A minibinder against the sulfur carrier protein ThiS

The starting design was a 93-residue minibinder that laid several β-strands against bacterial ThiS. All structures and binding outcomes described here are computed predictions, not measurements.

Target sequence: MTGGPTFSLNGERRPWTEVTVSVLLSDAGVDAARGGVAVARNGEVVPRPRWDQTAVQPDDRIEIVHIVRGG

Starting design: QARYTERTEIVIDLSDRSLRTERVPEVEYVGYGDLFLFTVPRDADVTFALEGASESARMTVSPLEPDPDEPDFIFIAVLPRDAAGARLRVIVQ

In silico complex, binder last:
Amino acid sequence: MTGGPTFSLNGERRPWTEVTVSVLLSDAGVDAARGGVAVARNGEVVPRPRWDQTAVQPDDRIEIVHIVRGG
Amino acid sequence: QARYTERTEIVIDLSDRSLRTERVPEVEYVGYGDLFLFTVPRDADVTFALEGASESARMTVSPLEPDPDEPDFIFIAVLPRDAAGARLRVIVQ
């Protein structure tokens, strides 16, 4: 636990691994192909076109929200 | 002729950083920490106002690209970390 790099996802500290925002969304079960999803990195929106290219860094604060829709 | 004649007002207390979801007539939001999504009727005007924050506090609001499966407009708001004790007022009319 101690000594390894970490990042925060929605307030939960996690071991850092070299993943993109797209991978993080997939791991969280968020359908990135649908609308109604927003991601912020350190207080700044990561727009959808950048999700595949934006790598999570140590000490990043990642916030993800999405609207649950019927269907 | 414009059809939206109602006025909906939501006041969100920014001291609470937990995950929140609220649905009122015409408007839904979900928020966590500094990040919020809002849905509003396509024919409505929307105003976002940050109240009770320092003059240096800065909020950003941007529209999300329209999605054919989403009947309403969606806005992304990012609030400043130093907005504890502030309120976000959202007016849809």

The binder's Leu35 and Leu37 covered two target strands around Ala38 and Val65. Its Tyr32 hydrogen-bonded to a target loop, while its Asp34 and Glu70 formed salt bridges with target Arg61 and Arg69. Each new design was made from the current lead, initially this one, and its mutations were kept only if predicted binding improved.

The first design changed Leu35 to Met and Leu64 to Val. Leu35 had rested on target Ala38 to Ala40 and Glu63 to Val65, while Leu64 grazed target Gly36 and Val37. Carrying both, the binder was predicted to be weaker than the current lead. No reliable pose emerged, leaving the cause uncertain.

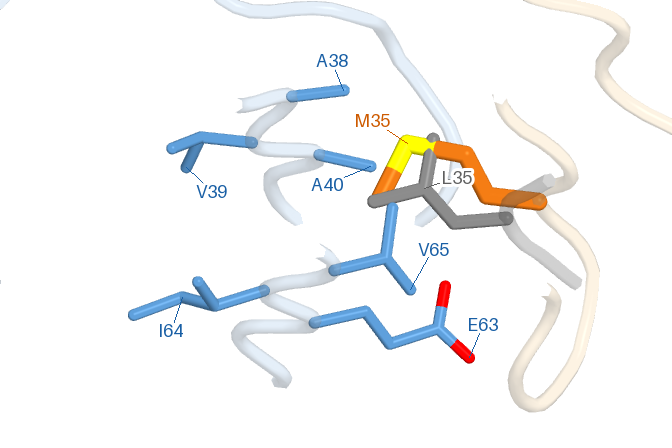
Leu35 to Met near target Ala38, Ala40 and Val65, with the old side chain gray, the new one orange and target residues blue. The close-ups each come from a single predicted structure, whose polar contacts are dashed; the description keeps to bonds found in a majority of the models.

Val30 to Pro replaced a strand residue touching target Val65 and Ile67. The computed verdict was stabilizing, and this design became the current lead. Pro30 kept only the Val65 contact, but the binder shifted. Its Tyr32 lost its hydrogen bonds, Leu35 gained a backbone bond to target Glu63, and Leu64 and Asp67 reached target Ala38 and Arg34. The new seating may explain the gain.

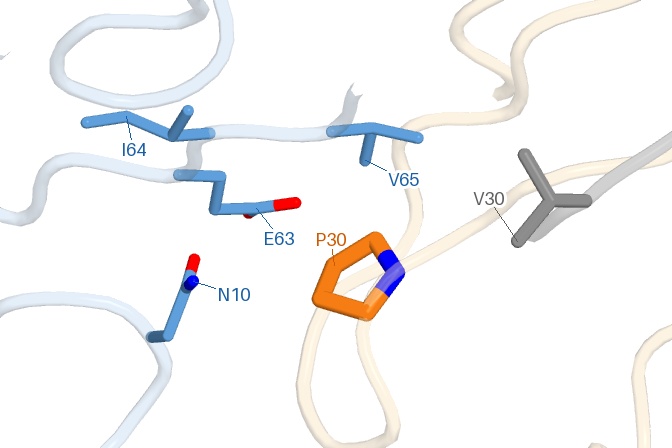
Val30 to Pro near target Val65, with the old binder laid onto the new pose.

Glu28 to Tyr came with Ala77 to Phe. Glu28 had brushed target Val65 to Ile67, and Ala77 target Ala38 and Val45. The modelled complex held together far less tightly than the current lead's. Without a dependable pose, crowding by the rings is only a guess.

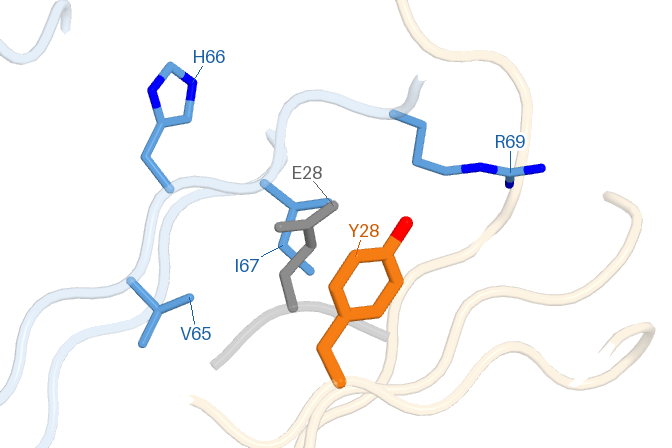
Glu28 to Tyr near target Val65, His66, Ile67 and Arg69.

Pro30 to Val and Pro80 to Ile replaced one proline lying on target Val65 and another with no lasting target contact. This binder was predicted to bind more tightly and became the current lead. Val30 spanned target Val65 to Ile67, binder Arg17 paired with target Glu63, and binder Tyr32 regained its bond to target Asn10. Only Ile80 now differed from the start, so the net gain belonged to it. Its effect was presumably indirect, since it too made no steady contact.

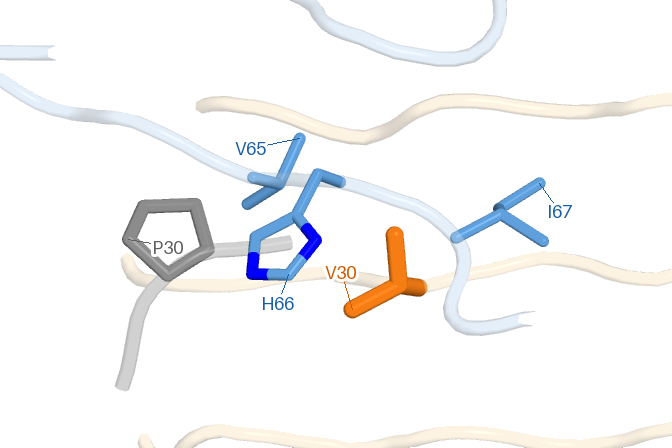
Pro30 to Val near target Val65, His66 and Ile67, with the old binder laid onto the new pose.

Asp34 to Lys and Asp67 to Asn replaced the salt-bridge partners of target Arg61 and Arg34. With both applied, binding was expected to weaken greatly. Lys34 merely skimmed target Glu63, while Asn67 hydrogen-bonded to the backbone of target Arg34. Losing both charge pairs probably outweighed that bond.

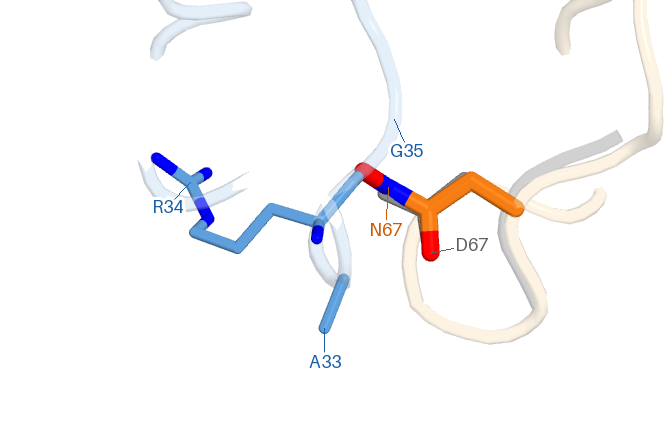
Asp67 to Asn beside target Ala33, Arg34 and Gly35.

Gly31 to Met was combined with Asp67 to His. Gly31 had grazed target Val65, and Asp67 had held target Arg34 and Gly35. The binder was predicted to attach less firmly than the current lead. Met31 added no contact, and His67 bonded to the backbone of target Ala33 and Gly35 but lacked the salt bridge, a plausible source of the loss.

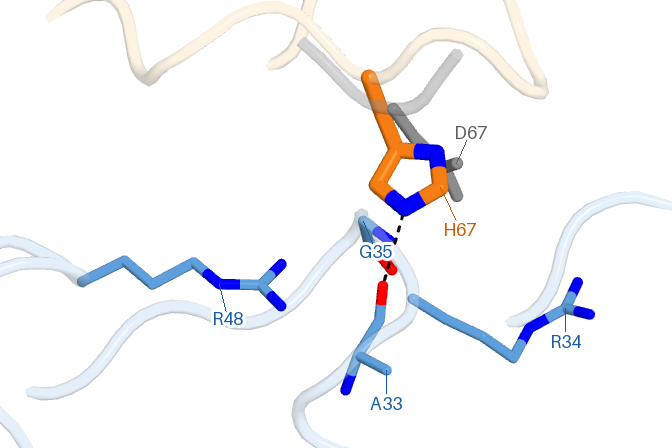
Asp67 to His near target Ala33, Arg34, Gly35 and Arg48.

Tyr32 to Thr and Leu64 to Phe altered a residue bonded to the backbone of target Asn10 and Gly11 and another resting on target Ala38. The prediction was a weaker binder. Phe64 still met Ala38, but Thr32 lost the hydrogen bonds, probably because it was too short to reach into the loop.

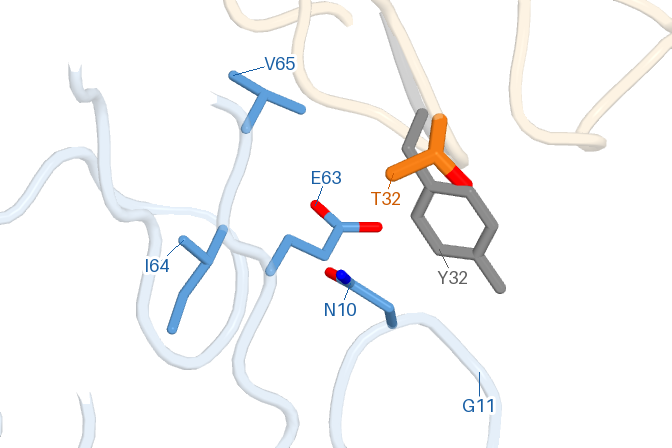
Tyr32 to Thr near target Asn10, Gly11 and Glu63.

Phe38 to Asp changed a strand residue with no persistent target contact. The mutation was computed to destabilize binding. Asp38 made no steady contact either, so the interface offered no explanation. Aspartate suits β-strands poorly and may have unsettled the one carrying binder Leu35 and Leu37.

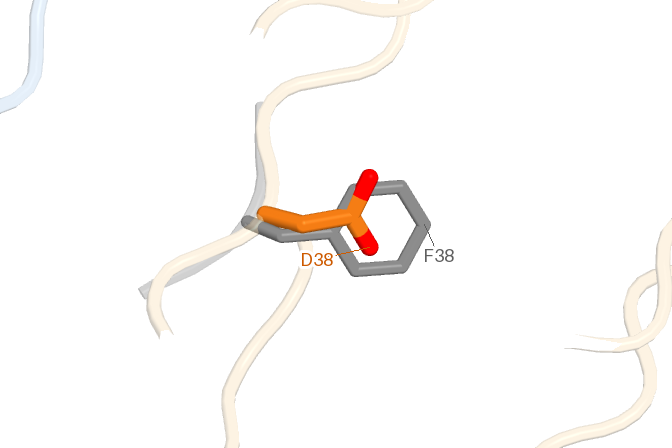
Phe38 to Asp, with no target residue near enough to draw.

Leu35 to Arg accompanied Glu70 to Trp. Leu35 had covered the patch around target Ala40 and Val65, while Glu70 paired with target Arg34 and touched target Arg69. The complex was predicted to be far looser than the current lead's, and its pose was uncertain. Burying a charge on that largely nonpolar patch could be costly, as could losing the salt bridge.

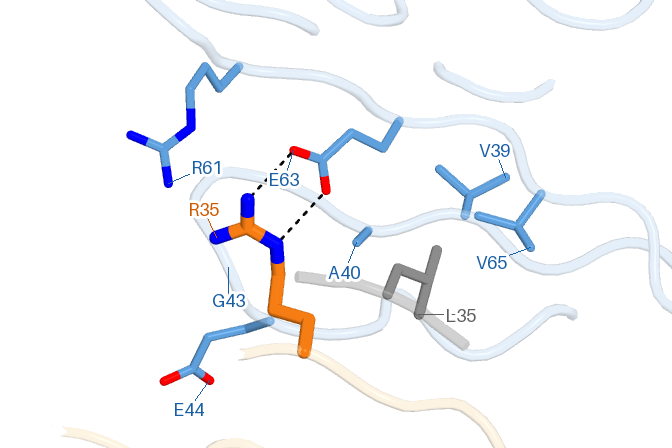
Leu35 to Arg near target Ala40, Arg61, Glu63 and Val65.

Gly31 to Tyr put a ring where the binder had only brushed target Val65. This binder was predicted to bind much like the current lead, which was retained. Tyr31 touched Val65 just as lightly, suggesting that its bulk found little to engage.

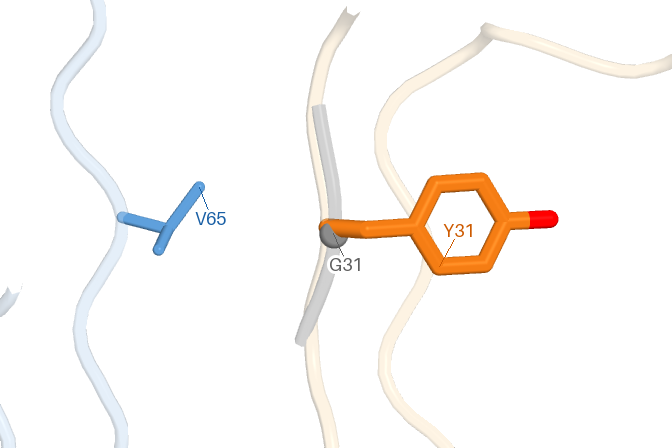
Gly31 to Tyr beside target Val65.

Thr39 to Leu and Ser62 to His replaced small polar residues, the first against target Ile67 and the second just reaching target Val45. With these applied, binding was expected to strengthen, and the design became the current lead. Leu39 lay along target Arg69, His62 settled on Val45, and binder Phe75 gained contact with Ile67. The larger side chains probably filled out the interface, though neither can be credited alone.

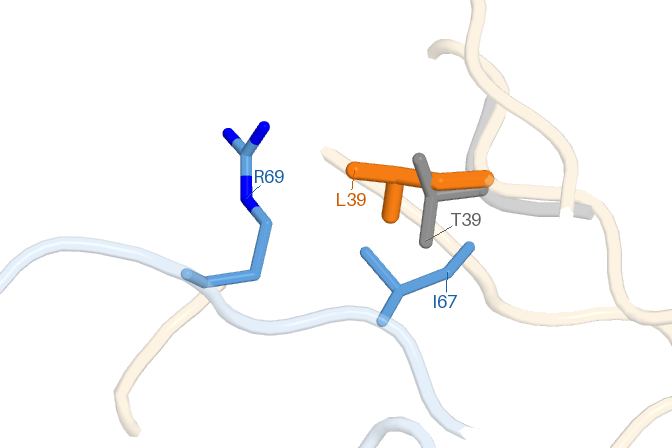
Thr39 to Leu beside target Ile67 and Arg69.

Phe75 to Thr was paired with Leu79 to Met. Phe75 had covered target Gly35, Gly36 and Ile67, and Leu79 target Gly43 and Glu44. The modelled binder attached far less firmly than the current lead. Met79 reached target Ala40, Gly43 and Val45, but Thr75 only grazed Gly36. Glycines expose backbone on which a ring can lie, and losing that fit likely contributed.

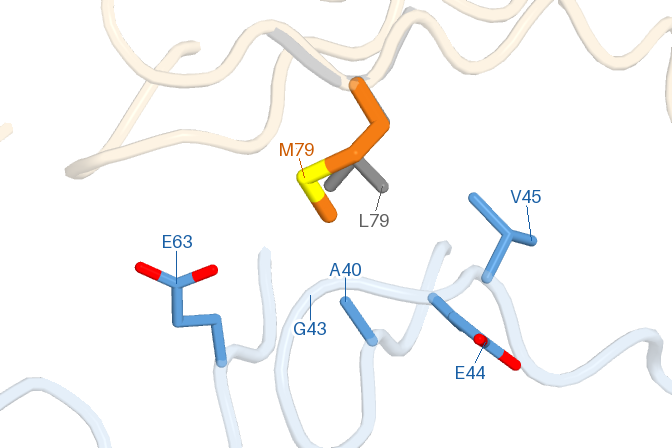
Leu79 to Met near target Ala40, Gly43, Glu44 and Val45.

Asp34 to Lys was joined by Glu65 to Lys. Asp34 had paired with target Arg61, while Glu65 scarcely met target Pro49. Carrying both, the binder was predicted to be much weaker. Lys65 made no lasting contact, and Lys34 kept the backbone bond to target Glu63 but faced Arg61 with a like charge. Both designs containing Lys34 fared very poorly, which implicates the lost salt bridge without isolating it.

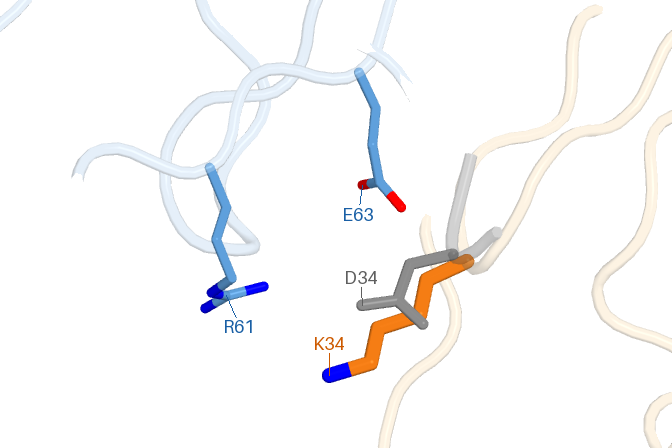
Asp34 to Lys beside target Arg61 and Glu63.

Glu65 to Tyr and Phe75 to Glu changed the light contact with target Pro49 and the ring over target Gly35, Gly36 and Ile67. The computed effect on binding was destabilizing. Tyr65 only brushed target Arg48. Glu75 touched Gly35 and bonded to the Gly36 backbone but left Ile67, apparently a poor exchange for nonpolar contact.

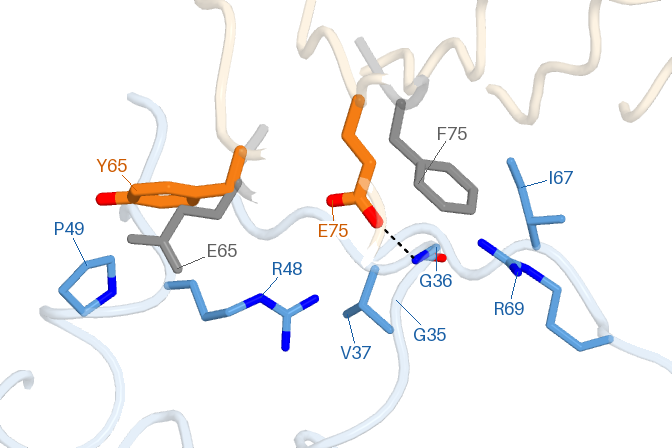
Phe75 to Glu and Glu65 to Tyr near target Gly35, Gly36, Arg48, Pro49 and Ile67.

Phe38 to Tyr and Phe75 to Asn altered one ring skimming target Ile67 and another covering both it and the target's glycine pair. The complex was predicted to be less tight than the current lead's. Tyr38 had no steady contact, and Asn75 hardly reached the glycines, again suggesting a need for the ring at binder position 75.

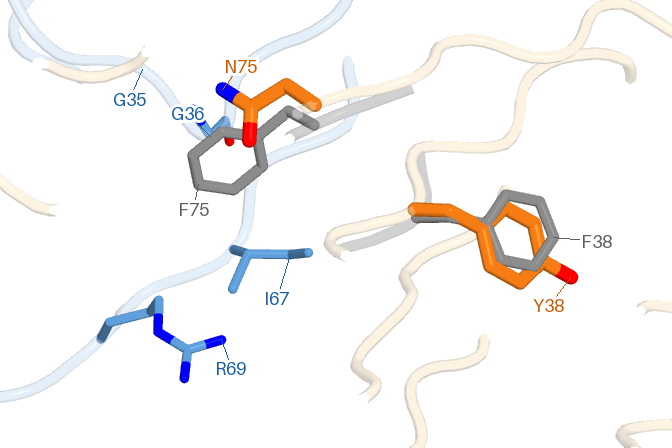
Phe75 to Asn and Phe38 to Tyr near target Gly35, Gly36 and Ile67.

Glu28 to Arg and Leu39 to Ala changed two partners of target Arg69, one salt-bridged to it and one lying against it. This binder was predicted to bind more loosely. Arg28 touched target Ile67 and bonded to the backbone of target Val68, while Ala39 only grazed Ile67. Neither engaged Arg69 any longer, which probably accounted for the loss.

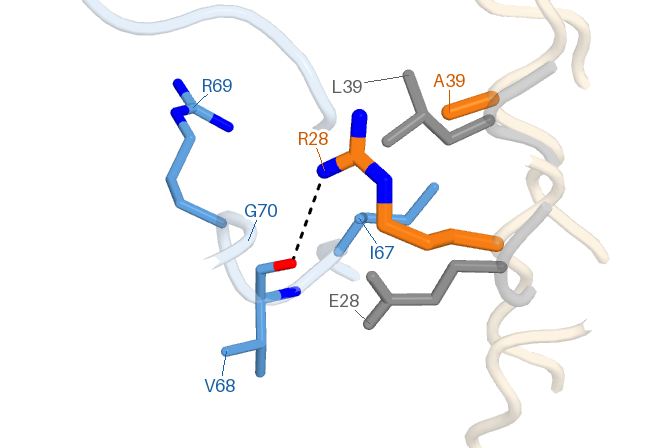
Glu28 to Arg and Leu39 to Ala near target Ile67, Val68 and Arg69.

The best design overall carried Thr39 to Leu, Ser62 to His and Pro80 to Ile. Its interface was confidently modelled, and its predicted binding was far better than the starting design's.

Final design: QARYTERTEIVIDLSDRSLRTERVPEVEYVGYGDLFLFLVPRDADVTFALEGASESARMTVHPLEPDPDEPDFIFIAVLIRDAAGARLRVIVQ

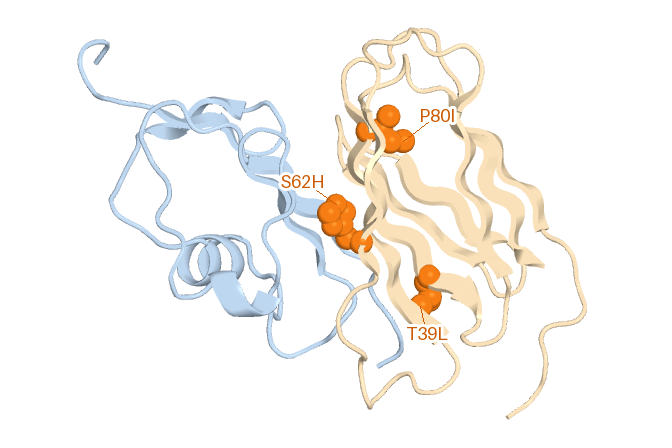
The final complex, with the target pale blue, the binder pale orange and side chains differing from the start as orange spheres.

The predictions favor a nonpolar center, with binder Leu35 and Leu37 over target Ala38 and Val65, and valine or proline at neighboring position 30. They favor aromatic residues beside it: Tyr32 reaching the backbone of target Asn10 and Gly11, and Phe75 covering target Gly35, Gly36 and Ile67. Binder Leu39 and His62 together extend the contact, while Ile80 appears to help indirectly.

Around the rim, they favor acidic side chains facing the target's arginines: binder Asp34 at Arg61, Glu28 and Glu70 at Arg69, and the loop bearing Asp67 and Asp69 near Arg34. Although much of the evidence came from paired mutations, the predictions argue against removing or reversing these charges, putting a charge at binder position 35 or 38, shortening Tyr32, or replacing Phe75 with a smaller polar residue.